The target is a BrnT family toxin from Treponema, or possibly one domain of it.

Target sequence: MGKTVIHGNFEWDSDKAETNKKKHGIAFEEILPMFYSPLFWEQLDTAHSTAEETRYWGIARINGFVVVVCNYMEKKRIRIISARISTKEEERRYEEWCKQFYR

The site spans several strands, nearby loops and helices rich in aromatic side chains. The binder is a nanobody of 123 residues.

Starting sequence: QVQLQESGGGLVQAGDSLRLSCAASGRDLSNSYMGWFRQAPGKEREFVAASRIFTYYADSVKGRFTISRNNAKNTVYLQMNSLKPEDTAVYYCVATVPPEGATGIYDMSDVYWGQGTQVTVSS

Computed backbone of the complex, before any changes:
């Protein structure tokens, strides 16, 4: 277990951030703007949620990529667990969802 | 299924204030995206403000408009101050809600729209 890194409205485990960067090529600091996008979509992650901890998948386009993030609310901050580039199917579904705003 | 009902629109003078309300029924939206878009005559629909974990604003309304919500009443509000003629539009409430039984990223949220409320700001 690493230590908790605090970054404004966000937090994460330092060891998980390093592992995520090695595995997916994404630094958590770089994707934080996705949470402020008006087209940021979030879905309950029922597979990983518990009665005590509600987890979400978030998805948005940032820096030309569609990024999927796993997170939950820790008191007043969002705790980031992982972030990765979407699959092609996830990107297609995200783009179809976005069209609902502008049809 | 979700229904959204806007209220509070009207005709006002430049510099006046209005408060829009959007009441949701059918589902509890406390963990859902709720927000406002607007469409002026002859223009594309544009984002105004949204509330989820944080609040978000279009640059054109920052400092003048404030979005808030009352989760107990399943309602979102848009306080519009210092109104300008360019704010004239039909204002639509929007919410995104996961399908009942949604289990992952492949179960994208449905988008629900209200019928709209007219705001007219005369010069």

Numbering runs sequentially along each chain, without an antibody scheme. The binder's CDR2 lies near target F35, Y36 and E42, while CDR3 covers target W41 and the helical stretch from E89 to F101. All structures and binding effects here are computed, and none has been measured. Each step mutates the parent, meaning the best design so far.

## Step 1: Positions 33, 54 and 108

With Y to M at position 33, F to W at 54 and M to E at 108, predicted affinity is lower. The variant cannot be placed reliably. The parent's M108 lies against target W41, R93, Y94 and W97, where burying a carboxylate could be costly, though any of the mutations may be responsible.

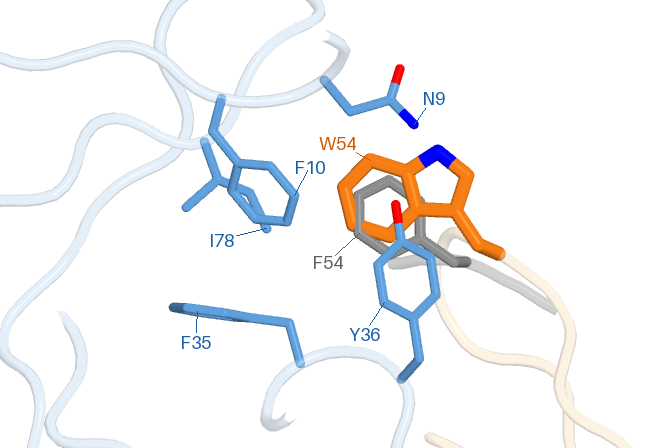
F to W at 54 beside target F10, Y36 and I78, with the old side chain gray, the new one orange and target residues blue. Each close-up shows one of several predicted models, with close polar atoms joined by dashes; the discussion ignores those that don't recur across predictions.

## Step 2: Position 106

Y to T at position 106 leaves computed binding about level, so the parent stays. Threonine gives up packing against target E89 and E90 but keeps the backbone hydrogen bond to R93, suggesting that the ring is dispensable.

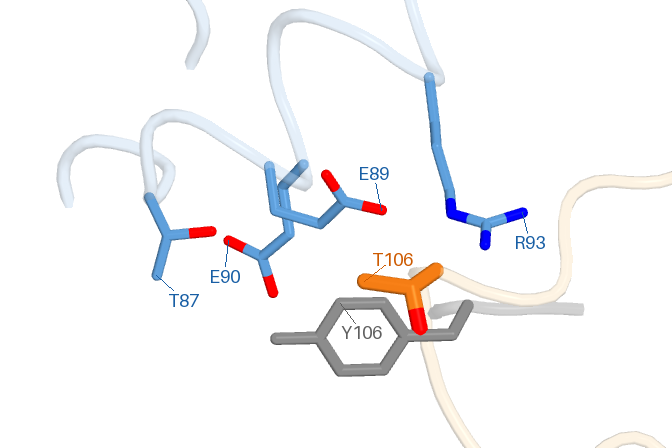
Y to T at 106 near target E89, E90 and R93.

## Step 3: Position 109

S to P at position 109 is expected to help and is carried forward. Serine's hydrogen bond to target W41 disappears, as does binder W113's to target Q100. Proline rests against both target W41 and W97, keeping the backbone bond to W97. Its nonpolar ring probably suits these tryptophans and may stiffen CDR3.

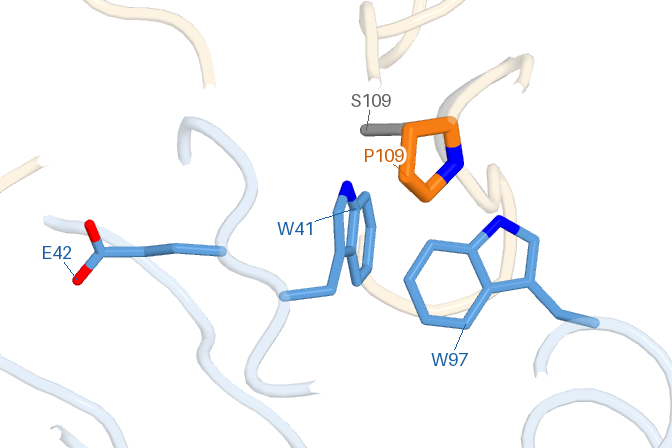
S to P at 109 beside target W41 and W97.

## Step 4: Positions 52, 103 and 105

R to I at position 52, T to H at 103 and I to V at 105 lower predicted affinity. Position 52 loses its salt bridge to target E42, and the shorter V105 loses target W41, W57 and I59. Either loss could matter, while position 103 remains peripheral.

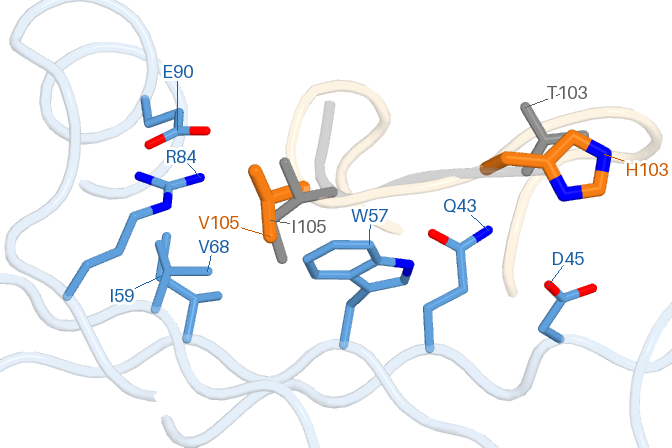
I to V at 105 and T to H at 103 near target Q43, W57 and I59.

## Step 5: Position 56

After Y to V at position 56, computed binding goes up, giving a new parent. This CDR2 residue still touches target Y36 but loses its hydrogen bond to the F35 backbone. A compact side chain may fit more easily, although the contacts do not explain the gain.

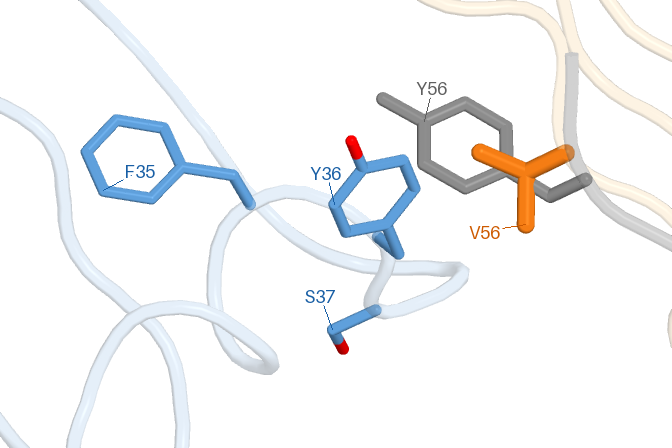
Y to V at 56 beside target F35 and Y36.

## Step 6: Position 104

G to S at position 104 leaves predicted affinity essentially unchanged and is not kept. Either residue only grazes target Q43, so the hydroxyl appears to add little.

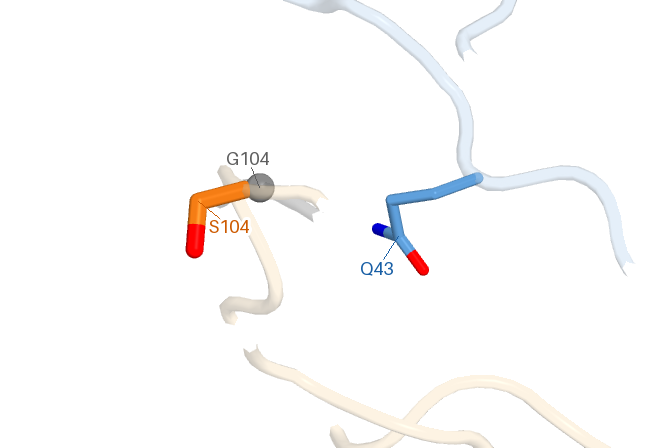
G to S at 104 beside target Q43.

## Step 7: Positions 52, 54 and 108

R to H at position 52, F to H at 54 and M to L at 108 are together expected to hurt. The salt bridge to target E42 goes, and H54 loses target N9, F10 and Y36 while gaining F40. L108 retains methionine's partners, which tentatively points to the histidines in CDR2.

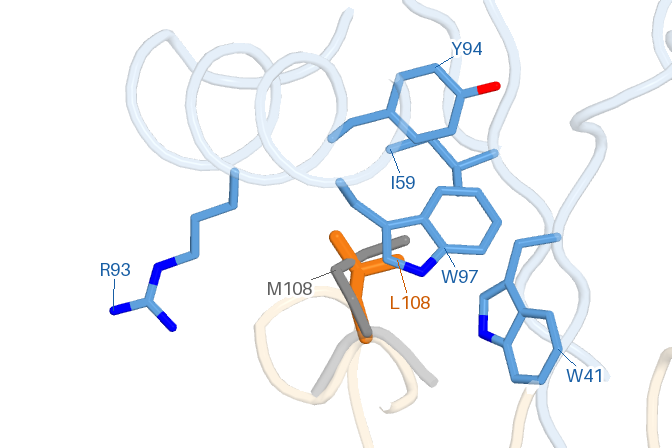
M to L at 108 among target W41, Y94 and W97.

## Step 8: Positions 98, 104 and 111

With P to V at position 98, G to L at 104 and V to F at 111, computed binding goes down sharply. No dependable pose emerges. In the parent, P98 meets target W41, and V111 meets target W97 and F101. Added bulk or a changed loop shape could disrupt that fit.

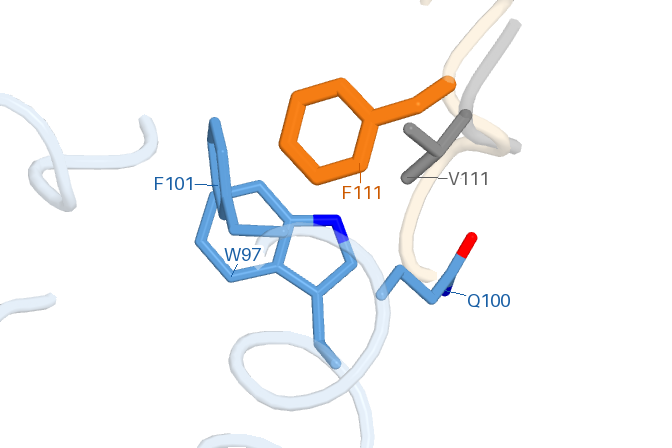
V to F at 111 near target W97, Q100 and F101.

## Step 9: Positions 33, 52 and 106

Y to G at position 33, R to I at 52 and Y to T at 106 give higher predicted affinity, and all enter the parent. CDR1 loses its hydrogen bond to the target P38 backbone, while I52 trades the E42 salt bridge for nonpolar contact with P38. Backbone hydrogen bonds form from binder T106 to target R93 and from binder I105 to target Q43. CDR3 may seat better, but no single mutation can take the credit.

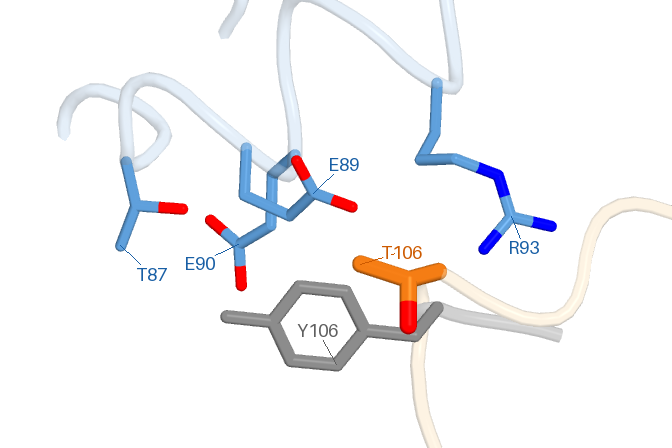
Y to T at 106 beside target E89, E90 and R93.

## Step 10: Positions 55, 104 and 105

T to N at position 55, G to S at 104 and I to M at 105 are expected to help, and all are kept. M105 retains target W41, W57, I59 and E90, adds packing with Q43, G58 and V68, and shifts its backbone hydrogen bond from Q43 to E90. N55 has no stable contact, and S104 keeps glycine's backbone bond to target Q43. A long, flexible methionine filling the pocket is the likeliest explanation, though it is not tested alone.

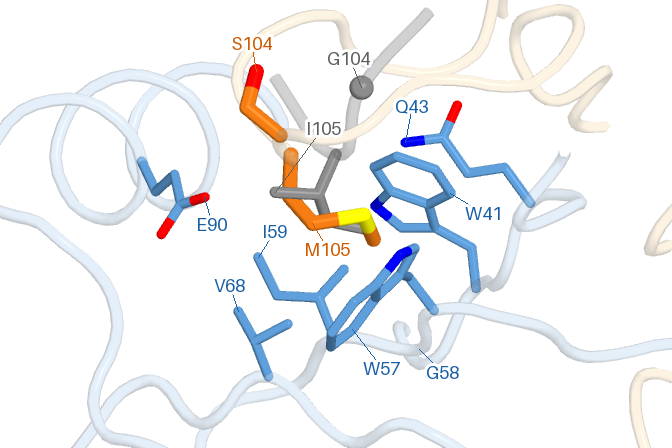
I to M at 105 and G to S at 104 among target W41, Q43, W57 and V68.

## Step 11: Positions 53, 104 and 109

After I to R at position 53, S to I at 104 and P to Q at 109, predicted affinity is much lower. R53 gains a salt bridge to target E42, but the backbone bonds to target Q43 and W97 vanish, along with proline's packing. Framework R45 also loses target Q100, F101 and Y102. These losses apparently outweigh the new charge pair.

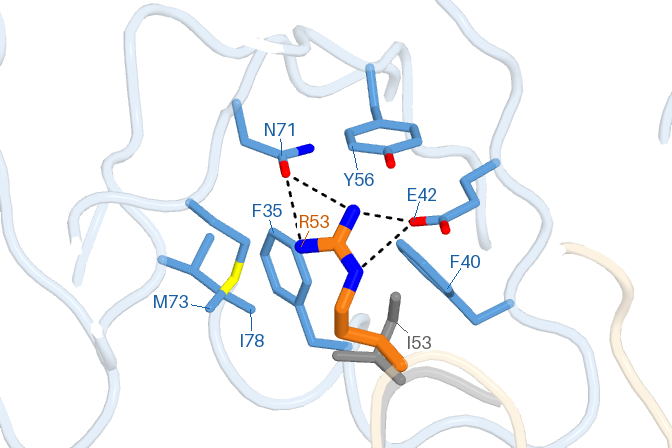
I to R at 53 near target E42, N71 and I78.

## Step 12: Positions 101, 105 and 109

G to L at position 101, M to K at 105 and P to L at 109 send computed binding far down. The variant's pose is uncertain. Lysine would bring charge into a largely nonpolar pocket, and leucine would remove proline's backbone constraint.

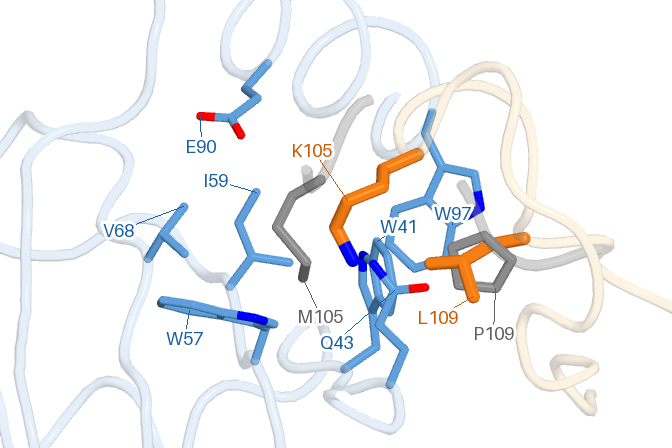
M to K at 105 and P to L at 109, laid onto the parent's pose near target W41, I59 and W97.

## Step 13: Positions 108, 109 and 111

M to V at position 108, P to M at 109 and V to Y at 111 are expected to hurt badly. There is no trustworthy model of the complex. All three parent residues touch target W97, so reshaping them together plausibly spoils a close fit.

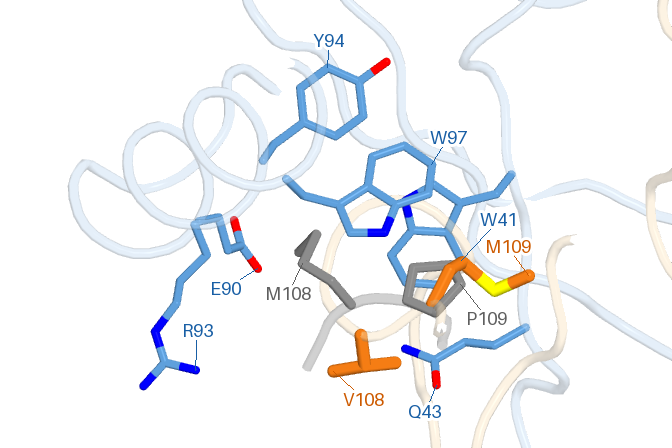
M to V at 108 and P to M at 109, overlaid on the parent's pose near target W41, Y94 and W97.

## Step 14: Position 56

V to Y at position 56 makes predicted affinity much lower. Tyrosine regains its hydrogen bond to the target F35 backbone, yet binder R45 loses target Y102 and binder P99 loses target W41. The larger ring may shift the whole nanobody, consistent with step 5.

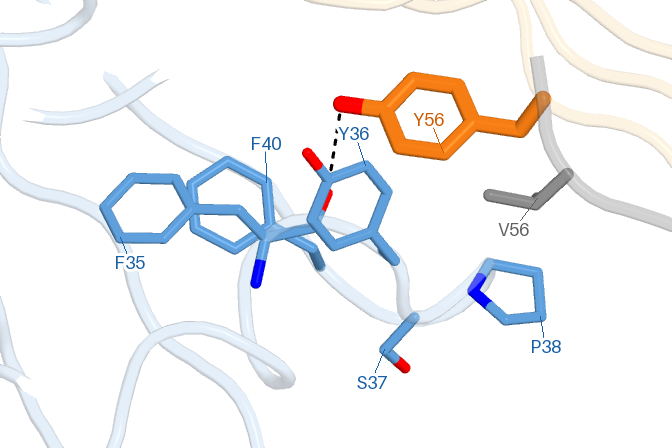
V to Y at 56 beside target F35, Y36 and P38.

## Step 15: Positions 94, 109 and 111

With V to I at position 94, P to T at 109 and V to P at 111, computed binding drops steeply. I94 meets target F101 more closely, but positions 109 and 111 both stop packing against target W97, and binder R45 lets go of the helix. New contacts elsewhere seem unable to compensate.

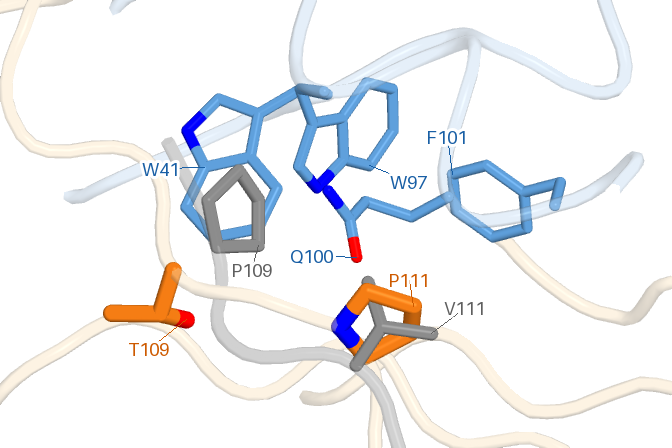
V to P at 111 and P to T at 109 near target W41, W97 and F101.

## Step 16: Positions 52, 54 and 56

I to W at position 52, F to W at 54 and V to N at 56 leave predicted affinity far lower. W52 loses target P38 and W54 loses target F10, although N56 bonds to the target Y36 backbone. The tryptophans may be too bulky for this patch.

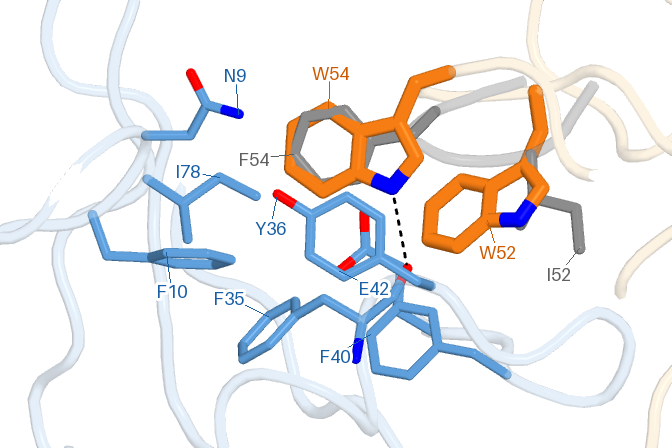
F to W at 54 and I to W at 52 near target F10, Y36 and F40.

## Step 17: Positions 101, 103 and 104

G to E at position 101, T to W at 103 and S to L at 104 are expected to hurt greatly. None of the new side chains settles on the target. Position 104 loses its backbone bond to target Q43 and binder R45 loses its helix contacts, suggesting a displaced loop.

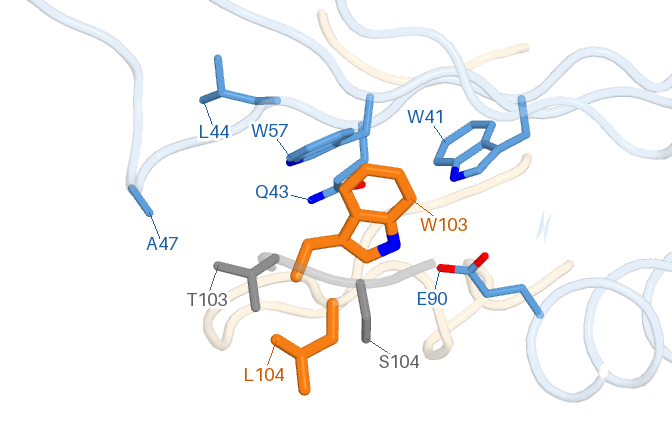
S to L at 104 and T to W at 103 near target Q43, L44 and W57.

## Step 18: Positions 102, 105 and 108

After A to G at position 102, M to I at 105 and M to L at 108, computed binding goes down. G102 gains a backbone bond to target Q43 and L108 keeps the same partners, but I105 loses target W41, Q43 and V68. Isoleucine's shorter reach is a plausible, unisolated cause.

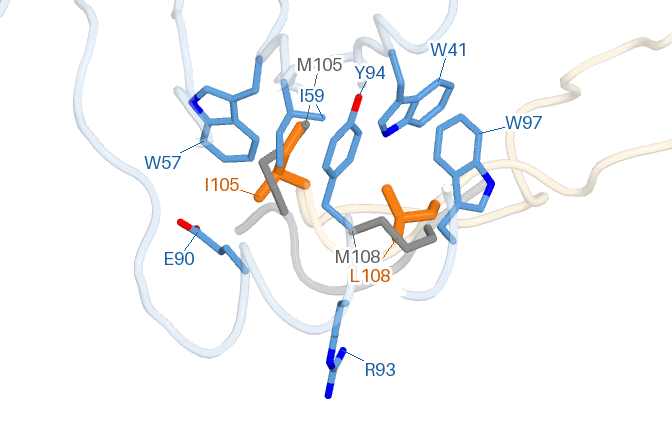
M to I at 105 and M to L at 108 among target W41, I59 and W97.

## The resulting design

The best design comes from step 10, with far higher predicted affinity than the start and a confidently modelled interface. It carries G33, I52, N55, V56, S104, M105, T106 and P109.

Final sequence: QVQLQESGGGLVQAGDSLRLSCAASGRDLSNSGMGWFRQAPGKEREFVAASIIFNVYADSVKGRFTISRNNAKNTVYLQMNSLKPEDTAVYYCVATVPPEGATSMTDMPDVYWGQGTQVTVSS

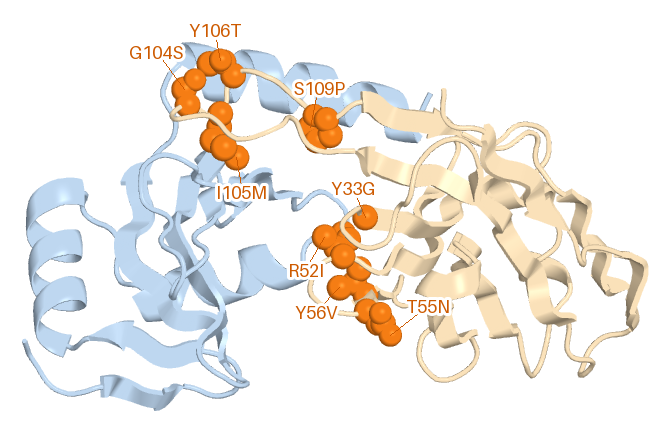
The final complex, with the target pale blue, the binder pale orange and the mutated side chains as orange spheres.

## What the predictions favor

The predictions favor closely fitted nonpolar side chains around target W41 and W97. In CDR3, that means a long, flexible M105 reaching across the strands, M108 among the aromatics, proline at 109 and a compact V111. Small residues suffice at 104 and 106, whose backbones bond to target Q43 and R93. Framework F37, R45 and W113 hold the target's helix around F101.

In CDR2, the favored residues are isoleucines at 52 and 53, phenylalanine at 54 and valine at 56. Binder P109 and V56 have the clearest support, since each improves computed binding on its own.

Tyrosine at 56 is best avoided. Combined mutations also argue, less directly, against charge at 105 or 108, bulk at 52, 54, 104 or 111, and replacing P109. On this surface, an added hydrogen bond or salt bridge is not predicted to repay lost packing.